User: The target is acylphosphatase from Ditrysia, possibly one domain of it, and the binder is a 63-residue minibinder. Everything here rests on a computational model that scores predicted interfaces, so structures and outcomes alike are computed, not measured.
Target sequence: MNSLLIITTVTSCLRLSSFSAATTVPMALRSVDFEVFGRVQGVFFRKYTKDQAEKLALKGWCRNTSKGTVEGQMQGPSDKVETMMNWLKTTGSPSSQIDKANFKNDKEISEYTFSNFDIRRDN
Starting binder, the first baseline: QKPSFKELYDRGEDILEMKDKKAKLIAMVEVLNLMKKYYGNSKYAKKVMPQFIKFMLDDMGLN

Computed backbone of the complex, before any changes:
């Protein structure tokens, strides 16, 4: 005698589950621009930067500048961005010597604007 | 004309980003041969050339 009530109750539970899954807020992403100073060109810095970013699942790019620095942009979860910022300040490639790293345009974003992490051409 | 070491190094880094493994290997061998030919006694070339070889071996799954 409770078949209609059972069907209605199960349907409501399924809709709540669907609604819950459909209404989860996307995880916040962070975008940071960087420039690294020191002996950072001719020491595979861009190669190691790309490899580290891929390990951390960060998206973005880096390139050599005409003033002898390495600049770029990275995007991802805030904890992975923080890990990469520390790596850029303290570690870099094995043969590098980092004098400083500057970070700019540090902001929350709602979606990735890069699909991977690329090395860009100089200039 | 003799390429600069910086020019050869930059070519090598660009080659590391190639996707075609056969073409990448052929191109890298040429750059390494030029480095050896023109800069083989350089302390810097002796440091850098093994690193290019290591990255090529990594790409081929040999390390």
């Amino acid at each position: 005698m409770n078949s209609l009530l059972i069907i209605t109750t199960v349907t409501s539970c399924l809709r709540l589950s669907s609604f819950s899954a459909a209404t989860t807020v996307p995880m916040a992403l962070r975008s940071v621009d960087f420039e690294v100073f020191g002996r950072v060109q001719g020491v595979f810095f861009r190669k190691y930067t790309k490899d580290q970013a891929e390990k951390l699942a960060l998206k973005g790019w880096c390139r050599n500048t005409s003033k002898g620095t390495v600049e770029g942009q990275m995007q991802g979860p805030s904890d992975k961005v923080e890990t990469m910022m520390n790596w850029l300040k303290t570690t870099g490639s094995p043969s590098s010597q980092i004098d400083k790293a500057n970070f700019k345009n540090d902001k929350e974003i709602s979606e990735y604007t890069f699909s991977n992490f690329d090395i860009r051409r100089d200039n | 004309q003799k390429p600069s070491f910086k020019e050869l190094y930059d070519r090598g880094e660009d080659i590391l980003e190639m996707k075609d493994k056969k073409a990448k290997l052929i191109a890298m061998v040429e750059v390494l041969n030029l480095m050896k030919k023109y800069y083989g006694n350089s302390k810097y070339a002796k440091k850098v050339m093994p690193q290019f070889i290591k990255f090529m071996l990594d790409d081929m799954g040999l390390n």
Take F52Y+F55W first, both in the binder's helix 3. Does this mutant undermine what the baseline already does well against the target?

Expert: Yes, it is predicted to undermine it, by a large margin, so the baseline stays. In the baseline, F52 packs against the target's F44, and F55 packs against the target's F44, K47 and Y48. With Y52 and W55 the model finds no binding arrangement it trusts. Both replacements are still aromatic, so the likelier problem is the added size or polarity, though the pair can't say which change matters more.

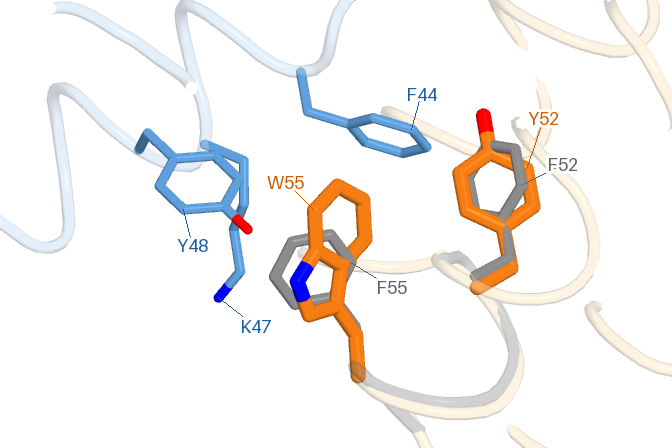
The F52Y and F55W changes laid onto the earlier design's pose, with old side chains in gray, new ones in orange and the target's F44, K47 and Y48 in blue. Only one of the repeated predictions is pictured each time, with dashes for its possible hydrogen bonds; the text follows the consensus of the predictions, so the two can differ.

User: Suppose someone swapped in E13Q+F52L instead, one change in helix 1 and one in helix 3. Would that be an upgrade for binding?

Expert: No, a large downgrade by prediction, and the baseline is unchanged. E13 rests against the target's F44 and forms a salt bridge with its R46, while F52 covers F44 from helix 3. The modelled mutant has no dependable pose, so neither replacement has contacts worth reading. Glutamine is close to glutamate in size but has no charge, so losing the salt bridge is a plausible cause. F52L could contribute too.

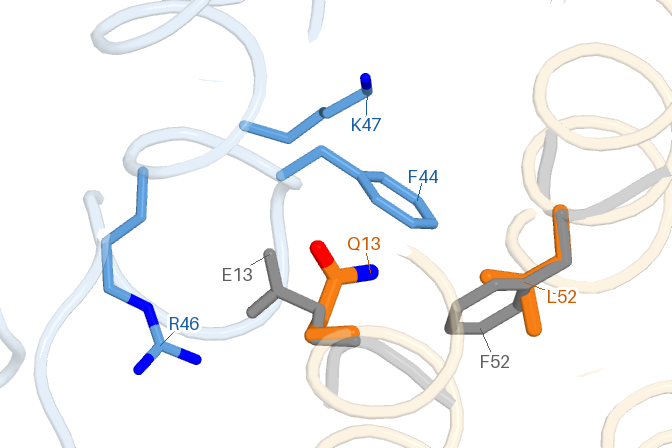
E13Q and F52L laid onto the earlier design's pose, with the target's F44, R46 and K47.

User: Next is K47L+F55Q, both in helix 3. Would it strengthen how the binder grips the target?

Expert: No, the grip is expected to weaken greatly, and the baseline holds. The binder's K47 sits near the target's R39, two positive charges close together, so removing that lysine looks harmless on paper. F55 is the one with real packing, on the target's F44, K47 and Y48. Again the model commits to no pose. Glutamine is polar and has no ring, so it probably can't replace phenylalanine there, but the two changes aren't separated.

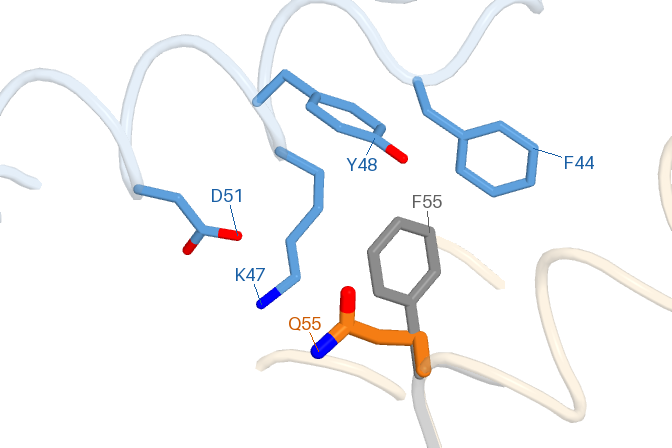
The F55Q change, with the target's F44, K47, Y48 and D51.

User: Now D14L+P50A, in helix 1 and helix 3. Classify this mutant as affinity-enhancing, affinity-reducing or neutral toward the target.

Expert: Affinity-enhancing, by prediction, and plainly so. D14L and P50A are both carried into the new baseline. The contacts explain little: neither position has a steady contact with the target before or after. The one recorded difference is that the binder's K47 no longer sits close to the target's R39. Alanine generally suits a helix better than proline, so a steadier helix 3 is one possible reason, but nothing here isolates it from D14L.

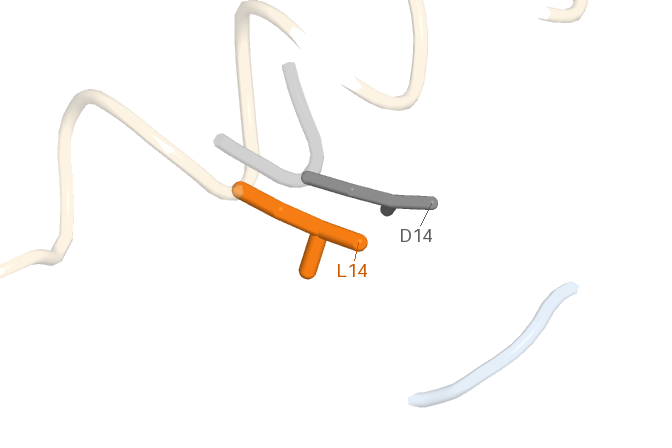
The D14L change, with no target residue close enough to be drawn.

User: From that baseline, try Y9I+G40P+F52M, which touches helix 1, a loop and helix 3. Is it positive, negative or null for affinity?

Expert: Positive, most likely, and the predicted gain is large. All three changes join the baseline. Y9 packs on the target's G42 and F44 and hydrogen-bonds to the backbone of V43 and F44. I9 gives up those hydrogen bonds but packs on G42, V43 and F44. M52 still packs on F44, as F52 did, and P40 touches nothing on the target.

Nearby, the binder's K6 trades a salt bridge with the target's D122 for a hydrogen bond to Q41 and packing on Q41 and G42. D10 is no longer crowded by the like charge of D122, and Y44 loses its hydrogen bond to G42's backbone. A greasier fit around F44 may help, but the credit belongs to the trio.

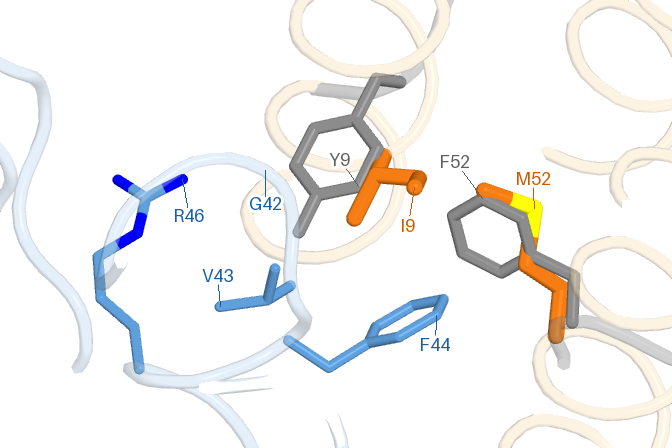
The Y9I and F52M changes, with the target's G42, V43, F44 and R46.

User: What about E7K+I9Y+L14E, all in helix 1? Does it undermine what the baseline already does well?

Expert: Yes, it is predicted to undermine it, to a plain degree, so I9, L14 and E7 stay. Y9 recovers its hydrogen bonds to the backbone of V43 and F44 but loses the packing on V43. L14 only grazes the target's R46, I119, R120 and R121, and E14 has no steady contact at all. K7 has none either, like E7 before it.

Around them, K6 loses its contacts with Q41 and G42, and D10 is again near the like charge of D122. L16 gains packing on F44 and Y44 regains its hydrogen bond to G42's backbone, yet the total is still judged poorer. The K6 losses may be part of the cost.

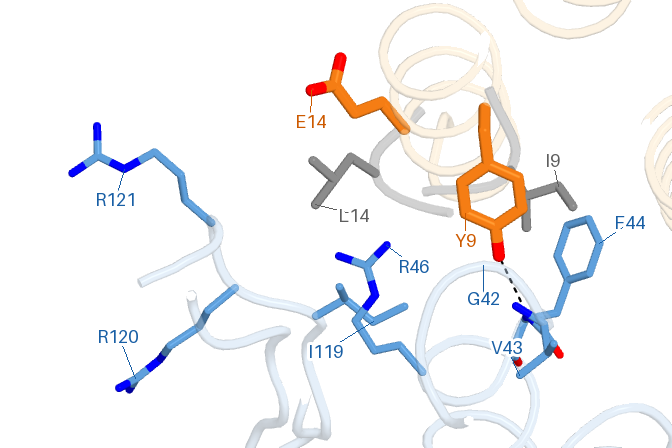
The I9Y and L14E changes, with the target's G42, V43, F44, R46, I119, R120 and R121.

User: Suppose someone swapped in I9L+L16D+E17L, again in helix 1. Would that be an upgrade?

Expert: No, a large predicted downgrade, and the baseline stands. In it, I9 packs on G42, V43 and F44, and L16 packs on the target's K47. E17 packs on K50 and I119, forms a salt bridge with K50 and hydrogen-bonds to I119's backbone, despite the like charge of D118 nearby. The mutant gets no trustworthy pose. Leucine at 17 can't form a salt bridge, which may be a major loss, though the three changes can't be told apart.

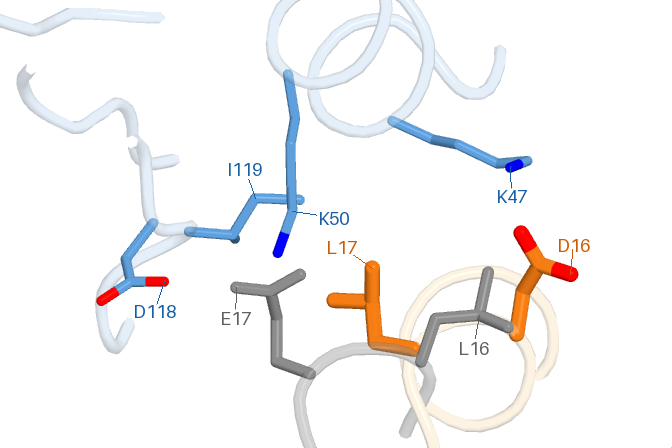
The L16D and E17L changes, with the target's K47, K50, D118 and I119.

User: Would E17K+S42D+F55E strengthen the grip? That is helix 1, a loop and helix 3.

Expert: No, it is expected to weaken the grip severely, so nothing changes in the baseline. E17 is the partner of the target's K50, and F55 packs on F44, K47 and Y48; S42 has no steady contact. No reliable pose comes out of the model. E17K would set one positive charge against another at K50, a likely source of trouble, but F55E also removes an aromatic ring, and the blame can't be divided.

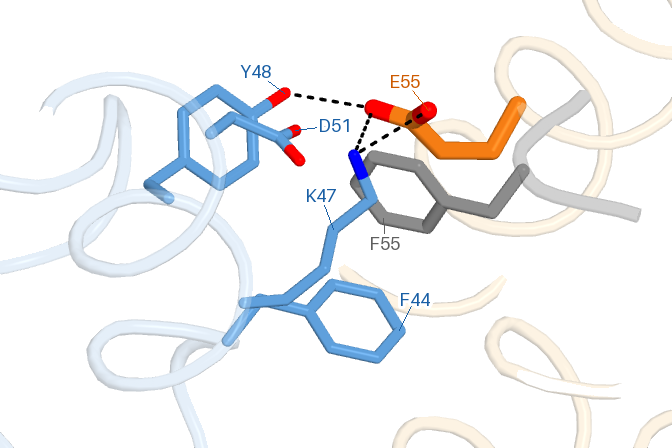
The F55E change, with the target's F44, K47, Y48 and D51.

User: Here is I9Y+L14E without the change at E7. Classify it as affinity-enhancing, affinity-reducing or neutral.

Expert: Affinity-reducing, by a large predicted margin, and the baseline keeps I9 and L14. The contacts shift much as they did when E7K was present: Y9 gains backbone hydrogen bonds to V43 and F44, E14 loses L14's light touch, K6 lets go of Q41 and G42, L16 reaches F44, and Y44 bonds to G42's backbone. So this pair is enough for a loss without E7K. Why it falls further than the triple isn't clear from the contacts.

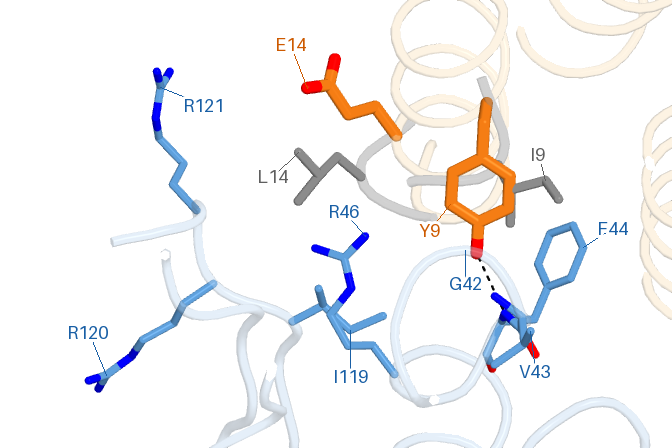
The I9Y and L14E changes without E7K, with the target's G42, V43, F44, R46, I119, R120 and R121.

User: Consider D10Q+Y44L+V48M, one change in helix 1 and two in helix 3. Positive, negative or null for affinity?

Expert: Negative, most likely, and strongly so; the baseline is kept. D10 is busy there: its side chain hydrogen-bonds to G42's backbone and to N64 and forms a salt bridge with R46, while its own backbone also hydrogen-bonds to R46. Q10 only brushes R46, N64 and D122. Being uncharged, it can't keep the salt bridge, which probably hurts.

M48 still packs on F44, as V48 did. Residue 44 has only faint contact either way, with G42 as tyrosine and S95 as leucine. K6, E13 and E17 each lose a contact as well.

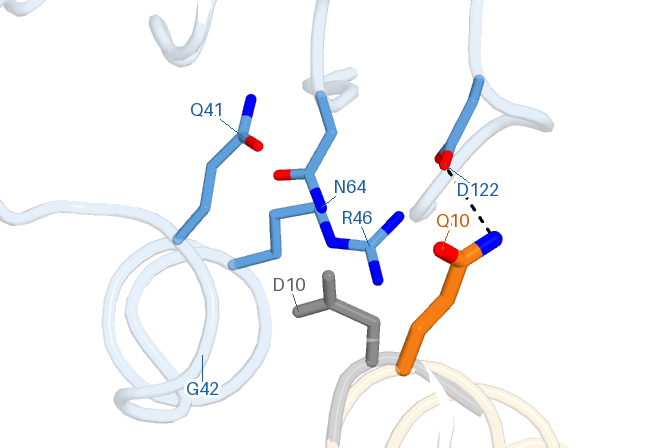
The D10Q change, with the target's Q41, G42, R46, N64 and D122.

User: Does E13D+E17P, in helix 1, undermine what the baseline does well?

Expert: Yes, it is predicted to undermine it badly, and the baseline stays put. E13 now packs on the target's F44, R46 and K47, forms a salt bridge with R46 and hydrogen-bonds to the backbone of F45, R46 and K47. E17 holds K50 and I119. The model has no confidence in any pose for the mutant. Proline tends to disrupt a helix, so E17P is a natural suspect. Aspartate keeps the charge at 13 but is shorter, and its share of the loss is unknown.

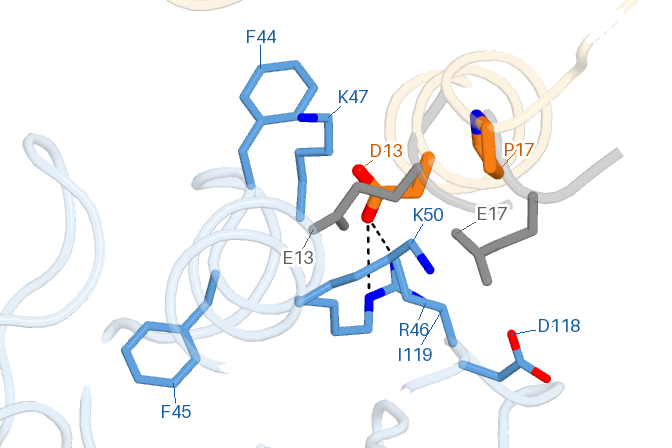
The E13D and E17P changes, with the target's F44, F45, R46, K47, K50, D118 and I119.

User: Suppose someone swapped in E17H+F55Y, in helices 1 and 3. An upgrade?

Expert: No, a large downgrade is predicted, and E17 and F55 remain. E17 offers a negative charge to K50, and F55 lies against F44, K47 and Y48. Here too, the modelled complex is too uncertain to read new contacts from. Histidine lacks glutamate's negative charge, so the K50 salt bridge is probably lost. Tyrosine is phenylalanine with a polar hydroxyl added, and whether that alone would hurt isn't shown.

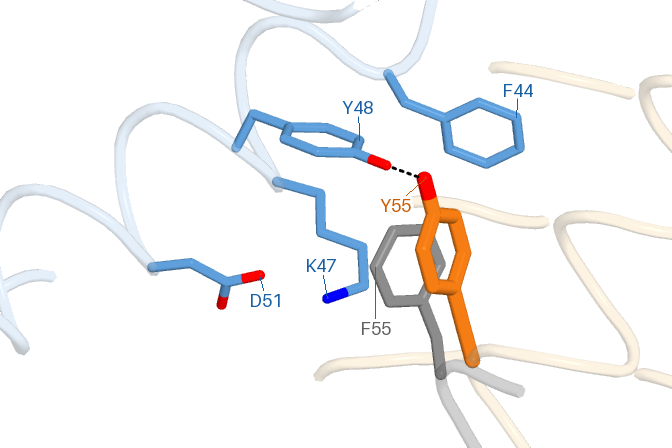
The F55Y change, with the target's F44, K47, Y48 and D51.

User: Would D10K+E13Q+Q51D strengthen the grip? Two of these are in helix 1 and one in helix 3.

Expert: No, binding is predicted to weaken greatly, with the baseline unchanged. D10 and E13 both form salt bridges with the target's R46, and Q51 packs on F44. The model can't place the mutant with confidence. D10K would bring a positive charge toward R46 while E13Q takes a negative one away, so lost charge pairing is the likely reason. Q51D may or may not add to it.

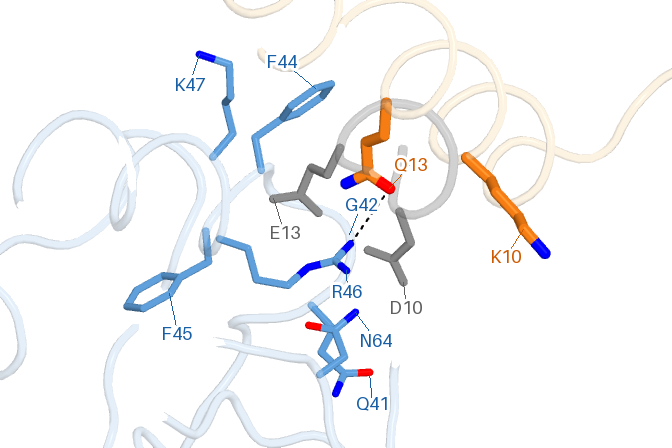
The D10K and E13Q changes, with the target's Q41, G42, F44, F45, R46, K47 and N64.

User: Classify E13R+L16Q, both in helix 1: affinity-enhancing, affinity-reducing or neutral?

Expert: Affinity-reducing, by a wide predicted margin, so E13 and L16 are kept. E13 pairs with R46 and bonds along the backbone of F45, R46 and K47, and L16 packs on K47. The mutant yields no pose the model stands behind. Arginine at 13 would face R46 with the same charge, which probably explains much of the loss, though L16Q also swaps a greasy side chain for a polar one.

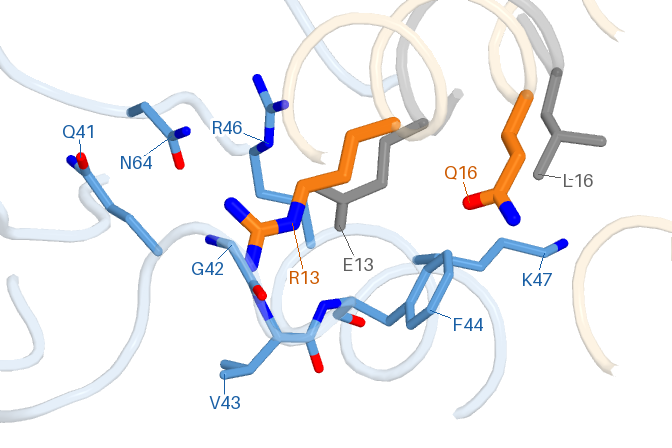
E13R and L16Q laid onto the earlier design's pose, with the target's Q41, G42, V43, F44, R46, K47 and N64.

User: And E13Q+F55Y, in helices 1 and 3: positive, negative or null?

Expert: Negative, most likely, and by a lot; the baseline doesn't move. E13's salt bridge with R46 and F55's packing on F44, K47 and Y48 are both put at risk, and no dependable pose results. The missing charge at 13 is a reasonable explanation, but each change has appeared only in company, so neither can be blamed alone.

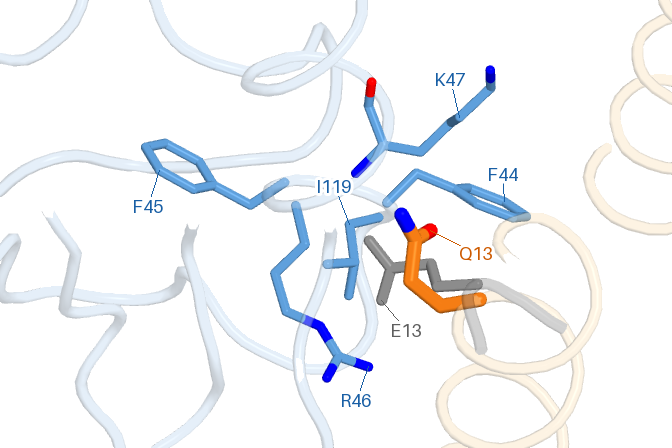
E13Q laid onto the earlier design's pose, with the target's F44, F45, R46, K47 and I119.

User: Does D10Q+L14A+E17K, all in helix 1, undermine the baseline's strengths?

Expert: Yes, a severe loss is predicted, and the baseline is retained. D10 serves G42, R46 and N64, E17 serves K50 and I119, and L14 only skims the target. The model settles on no credible pose. Two acids that pair with the target's positive charges are gone, and K17 would repel K50, which is probably more costly than trimming L14 to alanine.

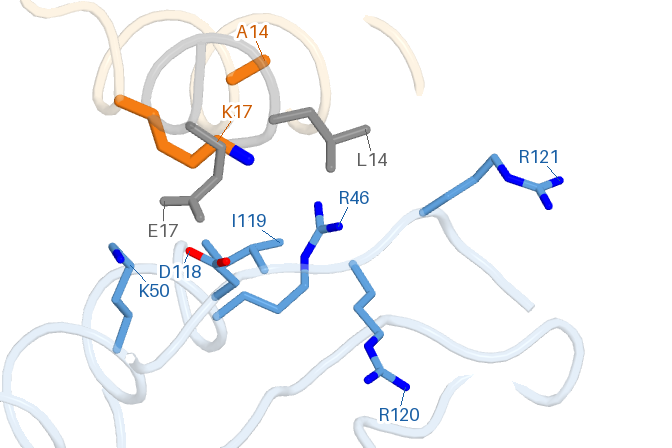
The L14A and E17K changes, with the target's R46, K50, D118, I119, R120 and R121.

User: So which design comes out best overall?

Expert: The baseline that took in D14L+P50A and then Y9I+G40P+F52M. It is predicted to bind far better than the starting design, with a confidently modelled interface.
Best design: QKPSFKELIDRGELILEMKDKKAKLIAMVEVLNLMKKYYPNSKYAKKVMAQMIKFMLDDMGLN

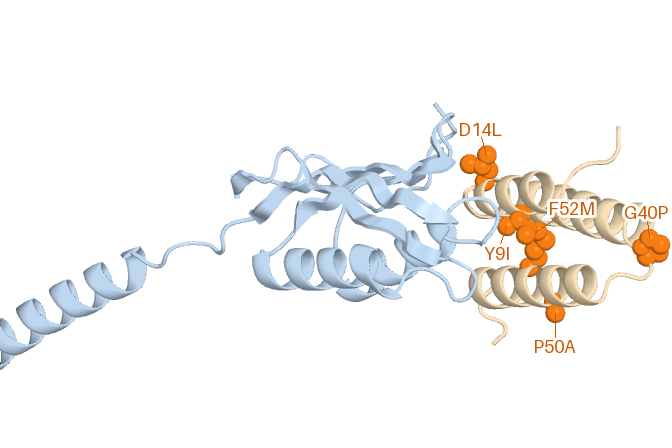
The whole final complex, with the target in pale blue, the binder in pale orange and the side chains that differ from the start as orange spheres.

User: What does this target want from a binder?

Expert: The predictions favor two features. The first is acids along helix 1 facing the target's positive charges: D10 and E13 toward R46, E17 toward K50. Every mutant that altered one of them fared far worse, whether the new residue was neutral, positive or, in E13D, merely shorter. Each came with other changes, so the pattern is suggestive, not proven.

The second is a mostly nonpolar cover over F44: I9 from helix 1, and V48, M52 and F55 from helix 3, with Q51 alongside. F55 also reaches K47 and Y48, and tryptophan, tyrosine, glutamine and glutamate all appeared there in losing mutants. At 52, methionine is in the best design, while tyrosine and leucine appeared only in losing pairs. At 9, isoleucine is favored over tyrosine in the company tested, and leucine is unresolved. L16 adds packing on K47, and K6 reaches Q41 and G42.

What to avoid, then, is positive charge facing R46 or K50, proline at 17, and polar replacements for F55. Residues with little or no contact can still matter: D14L+P50A helped for reasons the contacts don't show. Since nearly every result comes from combined changes, testing them singly would teach the most.